Antibody Fv variants against C. elegans ubiquitin-related modifier 1

A loop lysine, touched by both chains of the starting Fv, marks this site on the ubiquitin-related modifier 1 homolog of Caenorhabditis elegans. Every structure and binding outcome here is computed, not measured.

Target: MSTIPVTIDFSGGAEFLVKAKAQKVQIPADSTLRDVLKFVRDNLVTDVHRINMLLNDDASEVAHGVITLINDTDTGLLLEYDTVIEAGDTITFVSTLHGG

Starting Fv: VH: EVQLVESGGGLVQPGGSLRLSCAASGFTFSDSYMNWVRQAPGKGLEWVGEIQNKDNDYTTHYAESVKGRFTISRDDSKNSLYLQMNSLKTEDTAVYYCARFDFPGRPSEDESDRDSPWGQGTTVTVSS VL: DIVMTQTPLSLSVTPGQPASISCKSSQSLGKFPGYTGLNWVLQKPGQSPQRLIYEASKRDSGVPDRFSGSGSGTDFTLKISRVEAEDVGVYYCMQTFDNTTFGQGTKLEIK

Backbone model:
């Protein structure tokens, strides 16, 4: 399986659900943002009891109050969950519900 | 050659303090998460804590048994890892190892980043 | 904390015979290949620990192919197909998924 290097960042309180707030990882080539959500659920979230603060039940969407950025661009300006991830991308999960 | 060398172990009384050092070479120390692990005489391995890299704000995590008493720090310019141990107890008697662990999902573009070196250990004895 | 439970705690094996060590975690250690935070570490008598297996199944350089790791999620196994005298020591499973924790260790002896 071909993989690409990416960075996955967490902020705004999301960093407390994972091992580290900035993680360099290898994901399958041609992954979409939706595939990244499933990857995060299965491999990066360490606090399994509070995962719904980040992701919905099937990891098809982020939880209310969470936004996603790719290279600092809001994915709402891209193809949202259908956006194809490229090598070297930084994907950021930002929780906004606790203000900052 | 990838190498970790601990120093600073010794005999100390309960309630005392001691500072351990770990000198690293042969890998990109500044990108690595670093760990302390200890082993009491005749016992198994016990994780003491970690310190993450600069990209993660040098965040530290500790085993509950040492939290509040031990502090991990690092100096990337000297390729050095430290463990400050305060309020020492007899149950802190152990050989202390520094180690780098390979974490899941890290890019393996540099072969030296795959290594998981352990030092030779330094002995701490806490006794009256 | 993720609890690692190792069985058996002691093993006495005739040379040339197989050995198997089980390790169970209280929580998944990652499921995608390459993301399983499960390692096997050997401490030979009088020596520092050394890693044998990472990512549940990958052998470190110089580790004989008679050592194999398997498992995913929460259930993991280390197998030695033919035990040799040099294999004596204490084997630990070690998770690096959330902080780090070790199993209790399995002492392997030759009988």
């Amino acid at each position: 399986m071909s993989t690409i290097p990416v960075t996955i960042d967490f902020s705004g309180g999301a960093e407390f659900l994972v091992k580290a707030k900035a993680q360099k990882v290898q994901i399958p080539a041609d992954s979409t943002l939706r595939d990244v959500l499933k990857f995060v659920r299965d491999n990066l979230v360490t606090d399994v009891h509070r995962i719904n603060m980040l992701l919905n039940d099937d990891a098809s969407e982020v939880a209310h109050g969470v936004i996603t950025l790719i290279n600092d661009t809001d994915t709402g300006l891209l193809l949202e969950y259908d956006t194809v991830i490229e090598a070297g991308d930084t994907i950021t999960f930002v929780s906004t519900l606790h203000g900052g | 050659e990838v190498q970790l060398v601990e120093s600073g172990g010794g005999l100390v009384q309960p309630g005392g303090s001691l500072r351990l050092s770990c000198a690293a070479s042969g890998f990109t120390f500044s990108d690595s998460y670093m760990n302390w692990v200890r082993q009491a005489p005749g016992k198994g391995l016990e994780w003491v804590g970690e310190i993450q890299n600069k990209d993660n704000d040098y965040t530290t995590h500790y085993a509950e048994s040492v939290k509040g008493r031990f502090t991990i720090s690092r100096d990337d310019s000297k390729n050095s890892l430290y463990l400050q141990m305060n309020s020492l107890k007899t149950e802190d008697t152990a050989v202390y190892y520094c180690a780098r662990f390979d974490f899941p999902g890290r890019p393996s573009e540099d072969e030296s980043d795959r290594d998981s070196p352990w030092g030779q250990g330094t002995t701490v004895t806490v006794s009256s | 904390d993720i609890v690692m439970t190792q069985t058996p705690l002691s093993l006495s094996v005739t040379p040339g015979q197989p050995a198997s060590i089980s390790c169970k975690s209280s929580q998944s250690l990652g499921k995608f290949p390459g993301y399983t935070g499960l390692n096997w570490v050997l401490q030979k008598p009088g020596q520092s620990p050394q890693r044998l297996i990472y990512e549940a199944s990958k052998r470190d350089s110089g580790v004989p192919d008679r050592f194999s790791g398997s498992g995913s999620g929460t259930d993991f196994t280390l197998k030695i197909s033919r035990v040799e005298a040099e294999d004596v020591g204490v084997y630990y499973c070690m998770q690096t998924f959330d902080n780090t924790t070790f199993g209790q260790g399995t002492k392997l002896e030759i009988k």

Numbering is sequential along each chain. Binder residues are marked VH or VL, and unmarked residues are the target's. The lysine is K19. VH faces its loop and the following strand, while VL also covers the end of a helix at N43 and the loop beyond. Each round starts from the incumbent, the best design so far, and substitutions carry forward only when a variant replaces it.

Round 1 changes Y to L at VL position 35 and F to Y at VL position 97. Against the incumbent, the pair probably loses on predicted binding. In CDR-L1, leucine still meets F39 and N43 but gives up V25 and Q26. In CDR-L3, tyrosine keeps the phenylalanine's packing on N43, V45 and T46 and adds a hydrogen bond to the V45 backbone, apparently too little compensation.

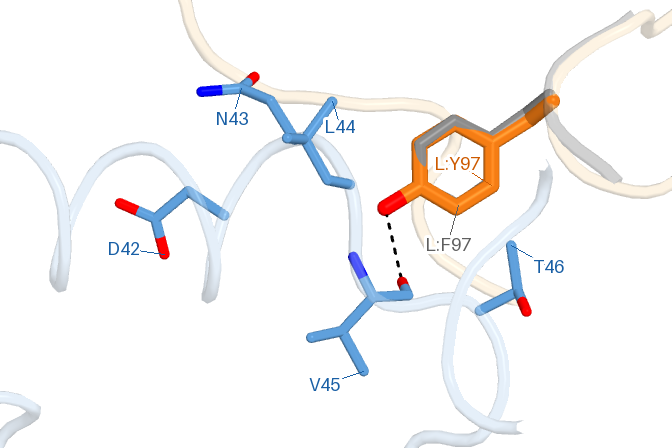
F to Y at VL position 97, with the old side chain gray, the new one orange and target residues D42 to T46 blue. Here and below, any dashes link polar atoms that lie close in one sampled model; the text counts only contacts that most of the models share.

Round 2 changes Y to N at VL position 35 and D to V at VL position 98. The model suggests that this diminishes binding. Asparagine loses the tyrosine's packing on V25 and Q26 and its hydrogen bond to the Q26 backbone, presumably for lack of reach. Valine rests against T46 as aspartate does.

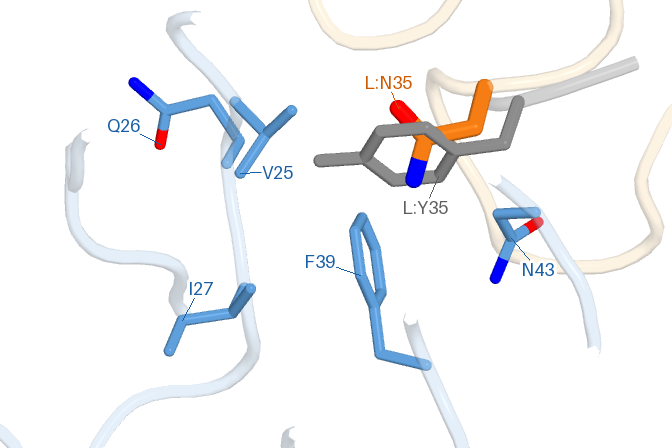
Y to N at VL position 35, beside V25, Q26, F39 and N43.

Round 3 changes Y to Q at VL position 35 and F to T at VL position 97. In silico, affinity falls far below the incumbent's. The variant cannot be placed reliably, so its contacts are unknown. Replacing the aromatic rings around N43 with polar groups plausibly removes important packing.

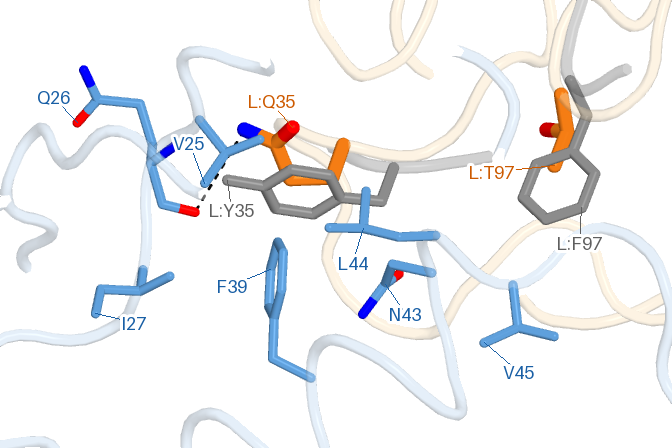
Y to Q at VL position 35 and F to T at VL position 97, near V25, F39, N43 and V45.

Round 4 changes F to S at VL position 97. The predicted result is a large decrease in binding. Again no dependable pose emerges. This substitution stands alone, suggesting that the ring's broad contact with N43, V45 and T46 is an anchor that a small hydroxyl side chain cannot supply.

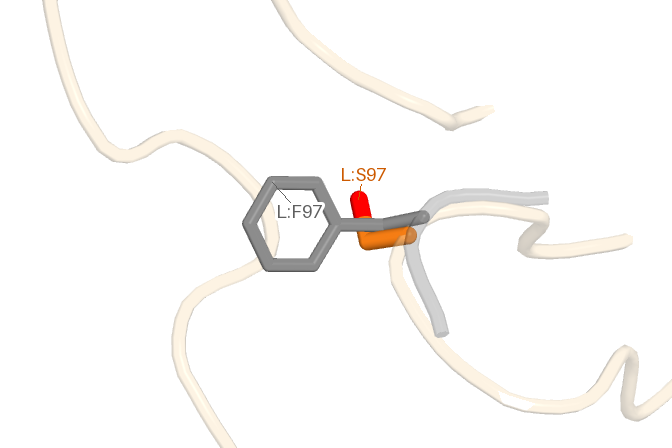
F to S at VL position 97, with the old binder overlaid on the new pose.

Round 5 changes D to Q at VH position 57. It is predicted to lose to the incumbent. The CDR-H2 aspartate forms a salt bridge with K21, whereas neutral glutamine only grazes that lysine, so the negative charge seems to matter.

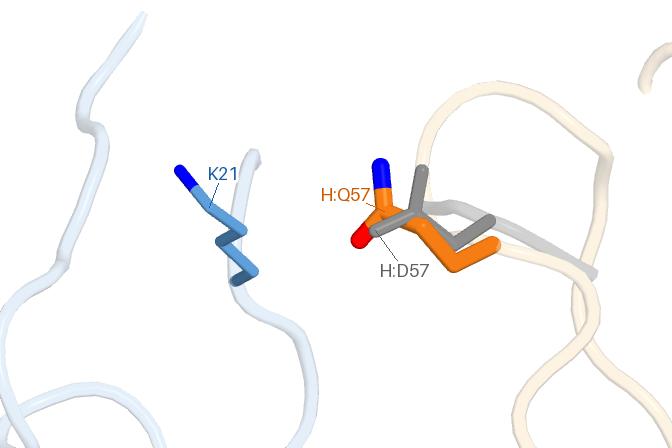
D to Q at VH position 57, beside K21.

Round 6 changes Y to L at VL position 35 and D to H at VL position 98. According to the model, binding weakens greatly. No trustworthy structure shows why. The same leucine permits a pose in round 1, so bulky histidine beside T46 is a suspect, though it is never tested alone.

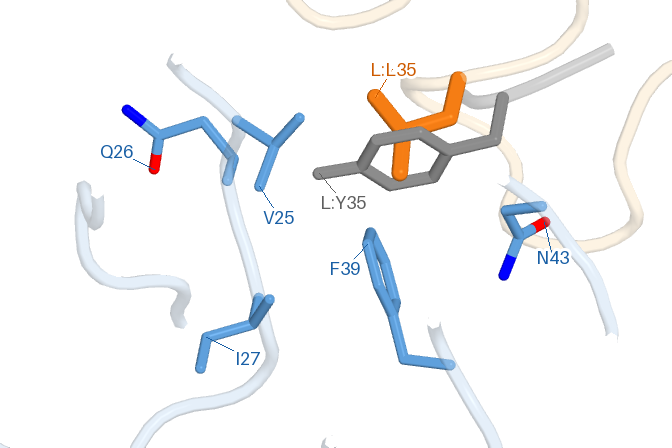
Y to L at VL position 35, near V25, Q26, F39 and N43.

Round 7 changes P to Y at VH position 107 and F to D at VL position 32. Computed affinity improves, and this variant becomes the incumbent. In CDR-H3, proline lies against K24 and V25, while the larger tyrosine reaches P5 and Q26. VL position 32 loses its backbone hydrogen bond to N43. The new aromatic packing may help, but the effects cannot be separated.

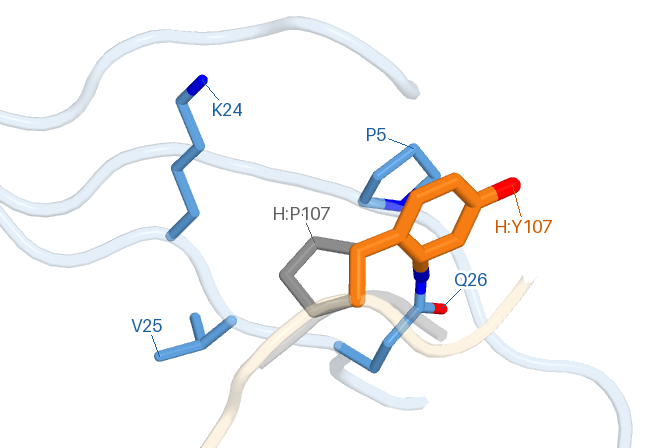
P to Y at VH position 107, with P5, K24, V25 and Q26.

Round 8 changes G to N at VH position 105 and D to S at VL position 32. Predicted binding is essentially unchanged. Asparagine packs against K24, which glycine only brushes, and serine hydrogen-bonds to N43, where aspartate has no lasting contact. These additions do not explain the tie.

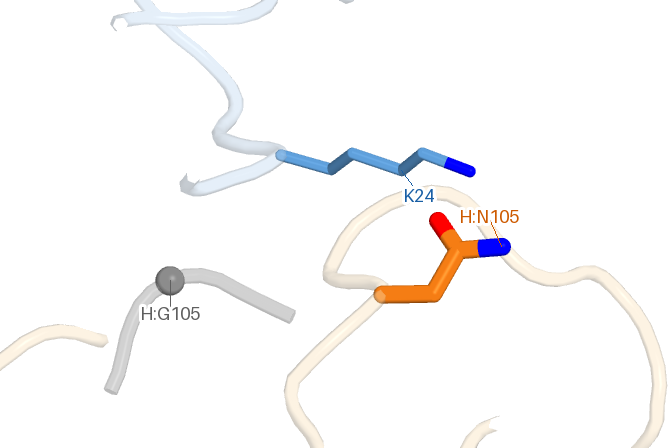
G to N at VH position 105, beside K24, with the old binder overlaid on the new pose.

Round 9 changes Y to M at VL position 35. Against the incumbent, it likely ties on modelled binding. Methionine gives up V25 and Q26, keeps F39 and picks up N43. A flexible hydrophobic chain seems sufficient in this background, even without the hydrogen bond to Q26.

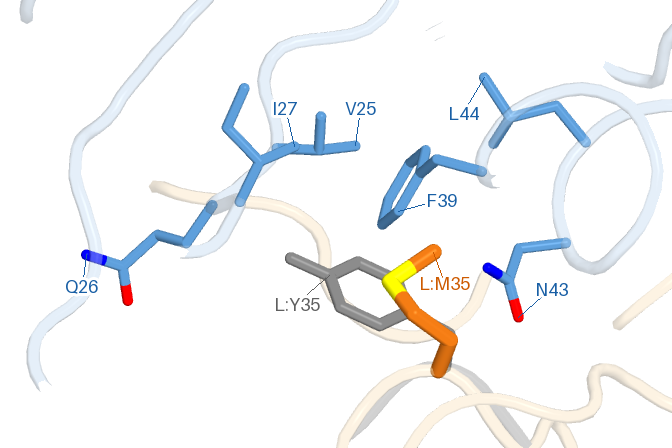
Y to M at VL position 35, among V25, Q26, F39 and N43.

Round 10 changes K to R at VL position 31. The model indicates weaker binding. The backbone hydrogen bond to N43 disappears, and arginine instead engages the R41 backbone while staying against D42. The pose shifts and VL F97 leaves N43 and V45, which may explain why conserving the charge is not enough.

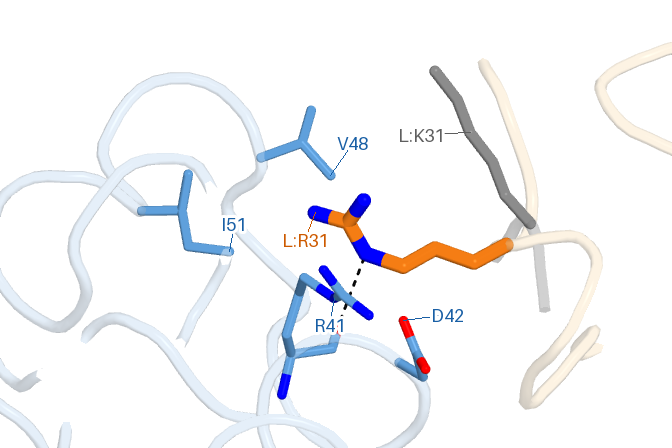
K to R at VL position 31, near R41 and D42, with the old binder overlaid on the new pose.

Round 11 changes E to Y at VH position 50, Y to M at VL position 35 and F to N at VL position 97. In silico, affinity declines. In a shifted pose, VH Y50 skims K19 as glutamate does, and VL M35 meets F39 and N43. VL N97 trades the ring's packing for a backbone hydrogen bond to K19, a likely cost given round 4.

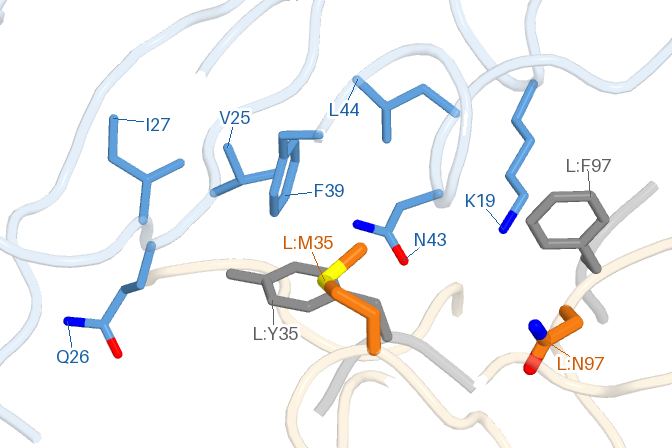
Y to M at VL position 35 and F to N at VL position 97, with K19, F39 and N43.

Round 12 changes Q to L at VH position 52 and N to H at VL position 99. The prediction is no appreciable change in binding. Leucine exchanges a hydrogen bond to the K19 backbone for packing on A20, perhaps an even trade. Histidine loses only a marginal contact with K19.

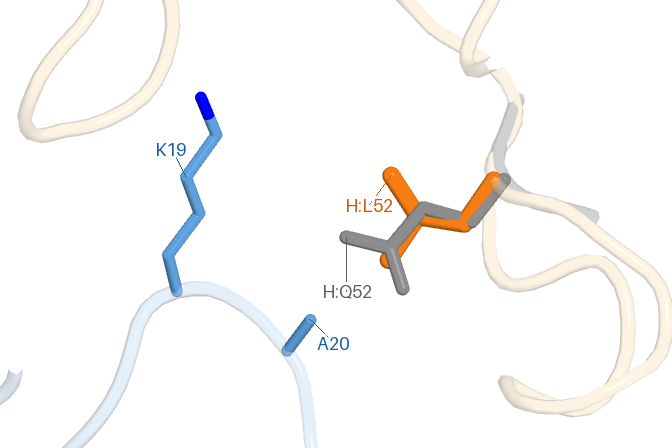
Q to L at VH position 52, beside K19 and A20.

Round 13 changes E to W at VH position 50. Against the incumbent, it loses heavily on predicted binding. Both side chains scarcely reach K19, but VL T96 loses its backbone hydrogen bond to that lysine, and VH Y33 and VL F97 lose some packing. The bulky indole may disturb its neighbours, and it removes a charge complementary to K19.

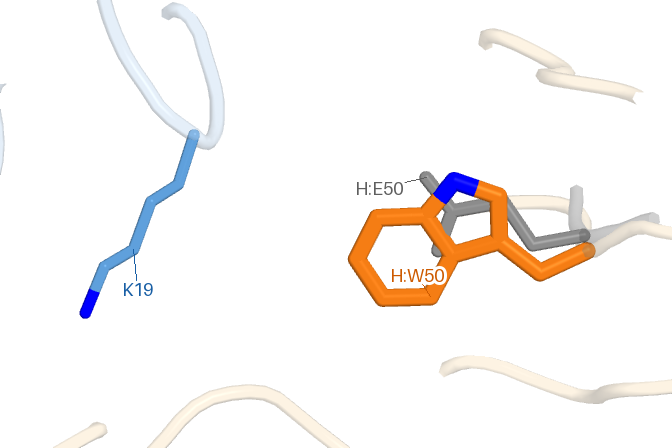
E to W at VH position 50, beside K19.

Round 14 changes D to A at VL position 98. The model points to enhanced binding, making this the incumbent. Alanine keeps the contact with T46, and its backbone now hydrogen-bonds to K19. A small neutral side chain may let CDR-L3 settle closer to the lysine.

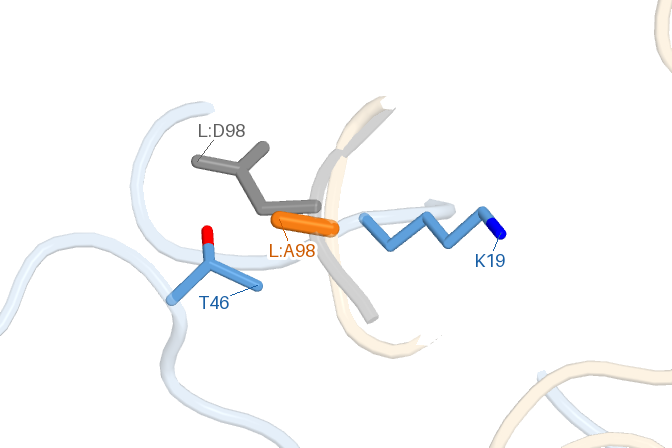
D to A at VL position 98, with K19 and T46.

Round 15 changes VH at three places: D to T at position 102, F to Y at position 103 and Y back to P at position 107. Computed affinity is on par with the incumbent's. VH position 102 stays out of steady contact, and either ring at VH position 103 rests on K19. Proline loses a backbone hydrogen bond to K24, possibly offset by a salt bridge between VH E50 and K19.

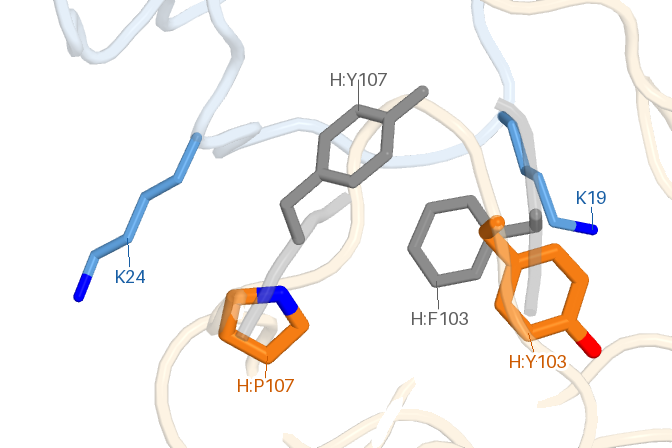
Y to P at VH position 107 and F to Y at VH position 103, near K19 and K24, with the old binder overlaid on the new pose.

Round 16 changes N to E at VH position 53, D to E at VH position 55 and R to Y at VH position 106. Predicted binding shows a slight increase, and all three carry forward. VH E55 forms a salt bridge with K24, which the shorter aspartate hardly reaches. VH position 53 has no stable contact either way, and VH position 106 stays at the fringe of K24. A more negative surface plausibly suits these lysines, though no substitution is isolated.

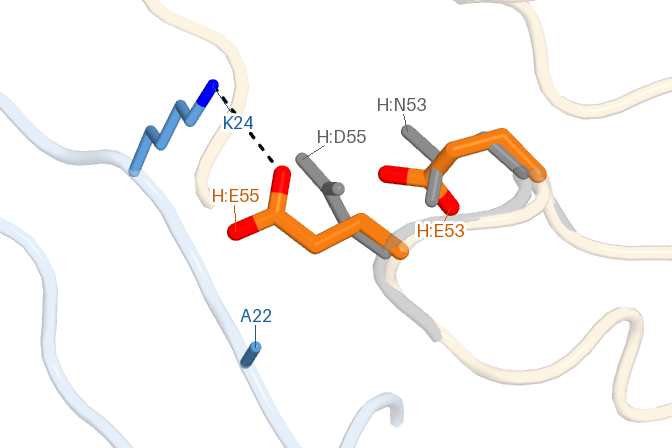
D to E at VH position 55 and N to E at VH position 53, with A22 and K24.

The round 16 variant ranks best overall, with predicted binding far better than the start. It carries E53, E55, Y106 and Y107 in VH, and D32 and A98 in VL.

Final Fv: VH: EVQLVESGGGLVQPGGSLRLSCAASGFTFSDSYMNWVRQAPGKGLEWVGEIQEKENDYTTHYAESVKGRFTISRDDSKNSLYLQMNSLKTEDTAVYYCARFDFPGYYSEDESDRDSPWGQGTTVTVSS VL: DIVMTQTPLSLSVTPGQPASISCKSSQSLGKDPGYTGLNWVLQKPGQSPQRLIYEASKRDSGVPDRFSGSGSGTDFTLKISRVEAEDVGVYYCMQTFANTTFGQGTKLEIK

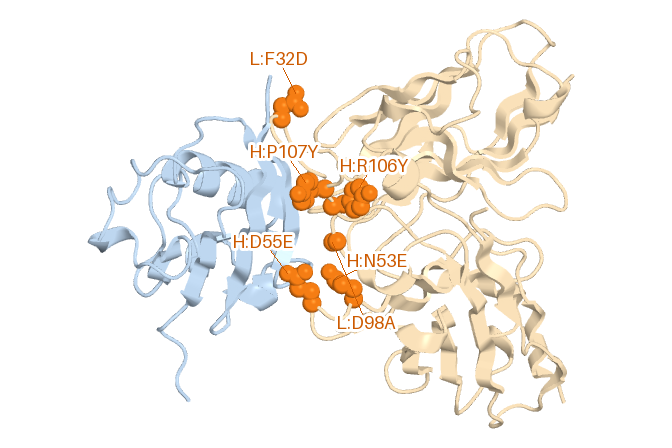
The whole final complex, target pale blue and binder pale orange, with side chains that differ from the start as orange spheres.

The predictions favor an acidic CDR-H2 facing the target's lysines: VH E50 at K19, VH D57 at K21 and VH E55 at K24. Hydrogen bonds from VH Q52 and VH N56 to the target backbone and aromatic packing from VH F103 complete that side. Across the interface, they favor phenylalanine at VL position 97 against N43, V45 and T46, a small alanine at VL position 98, and lysine at VL position 31. VL position 35 accepts tyrosine or methionine, while leucine, asparagine and glutamine appear there only in losing pairs. The modelled results argue against bulky aromatics at VH position 50, neutralizing VH D57, arginine at VL position 31 and small polar side chains at VL position 97.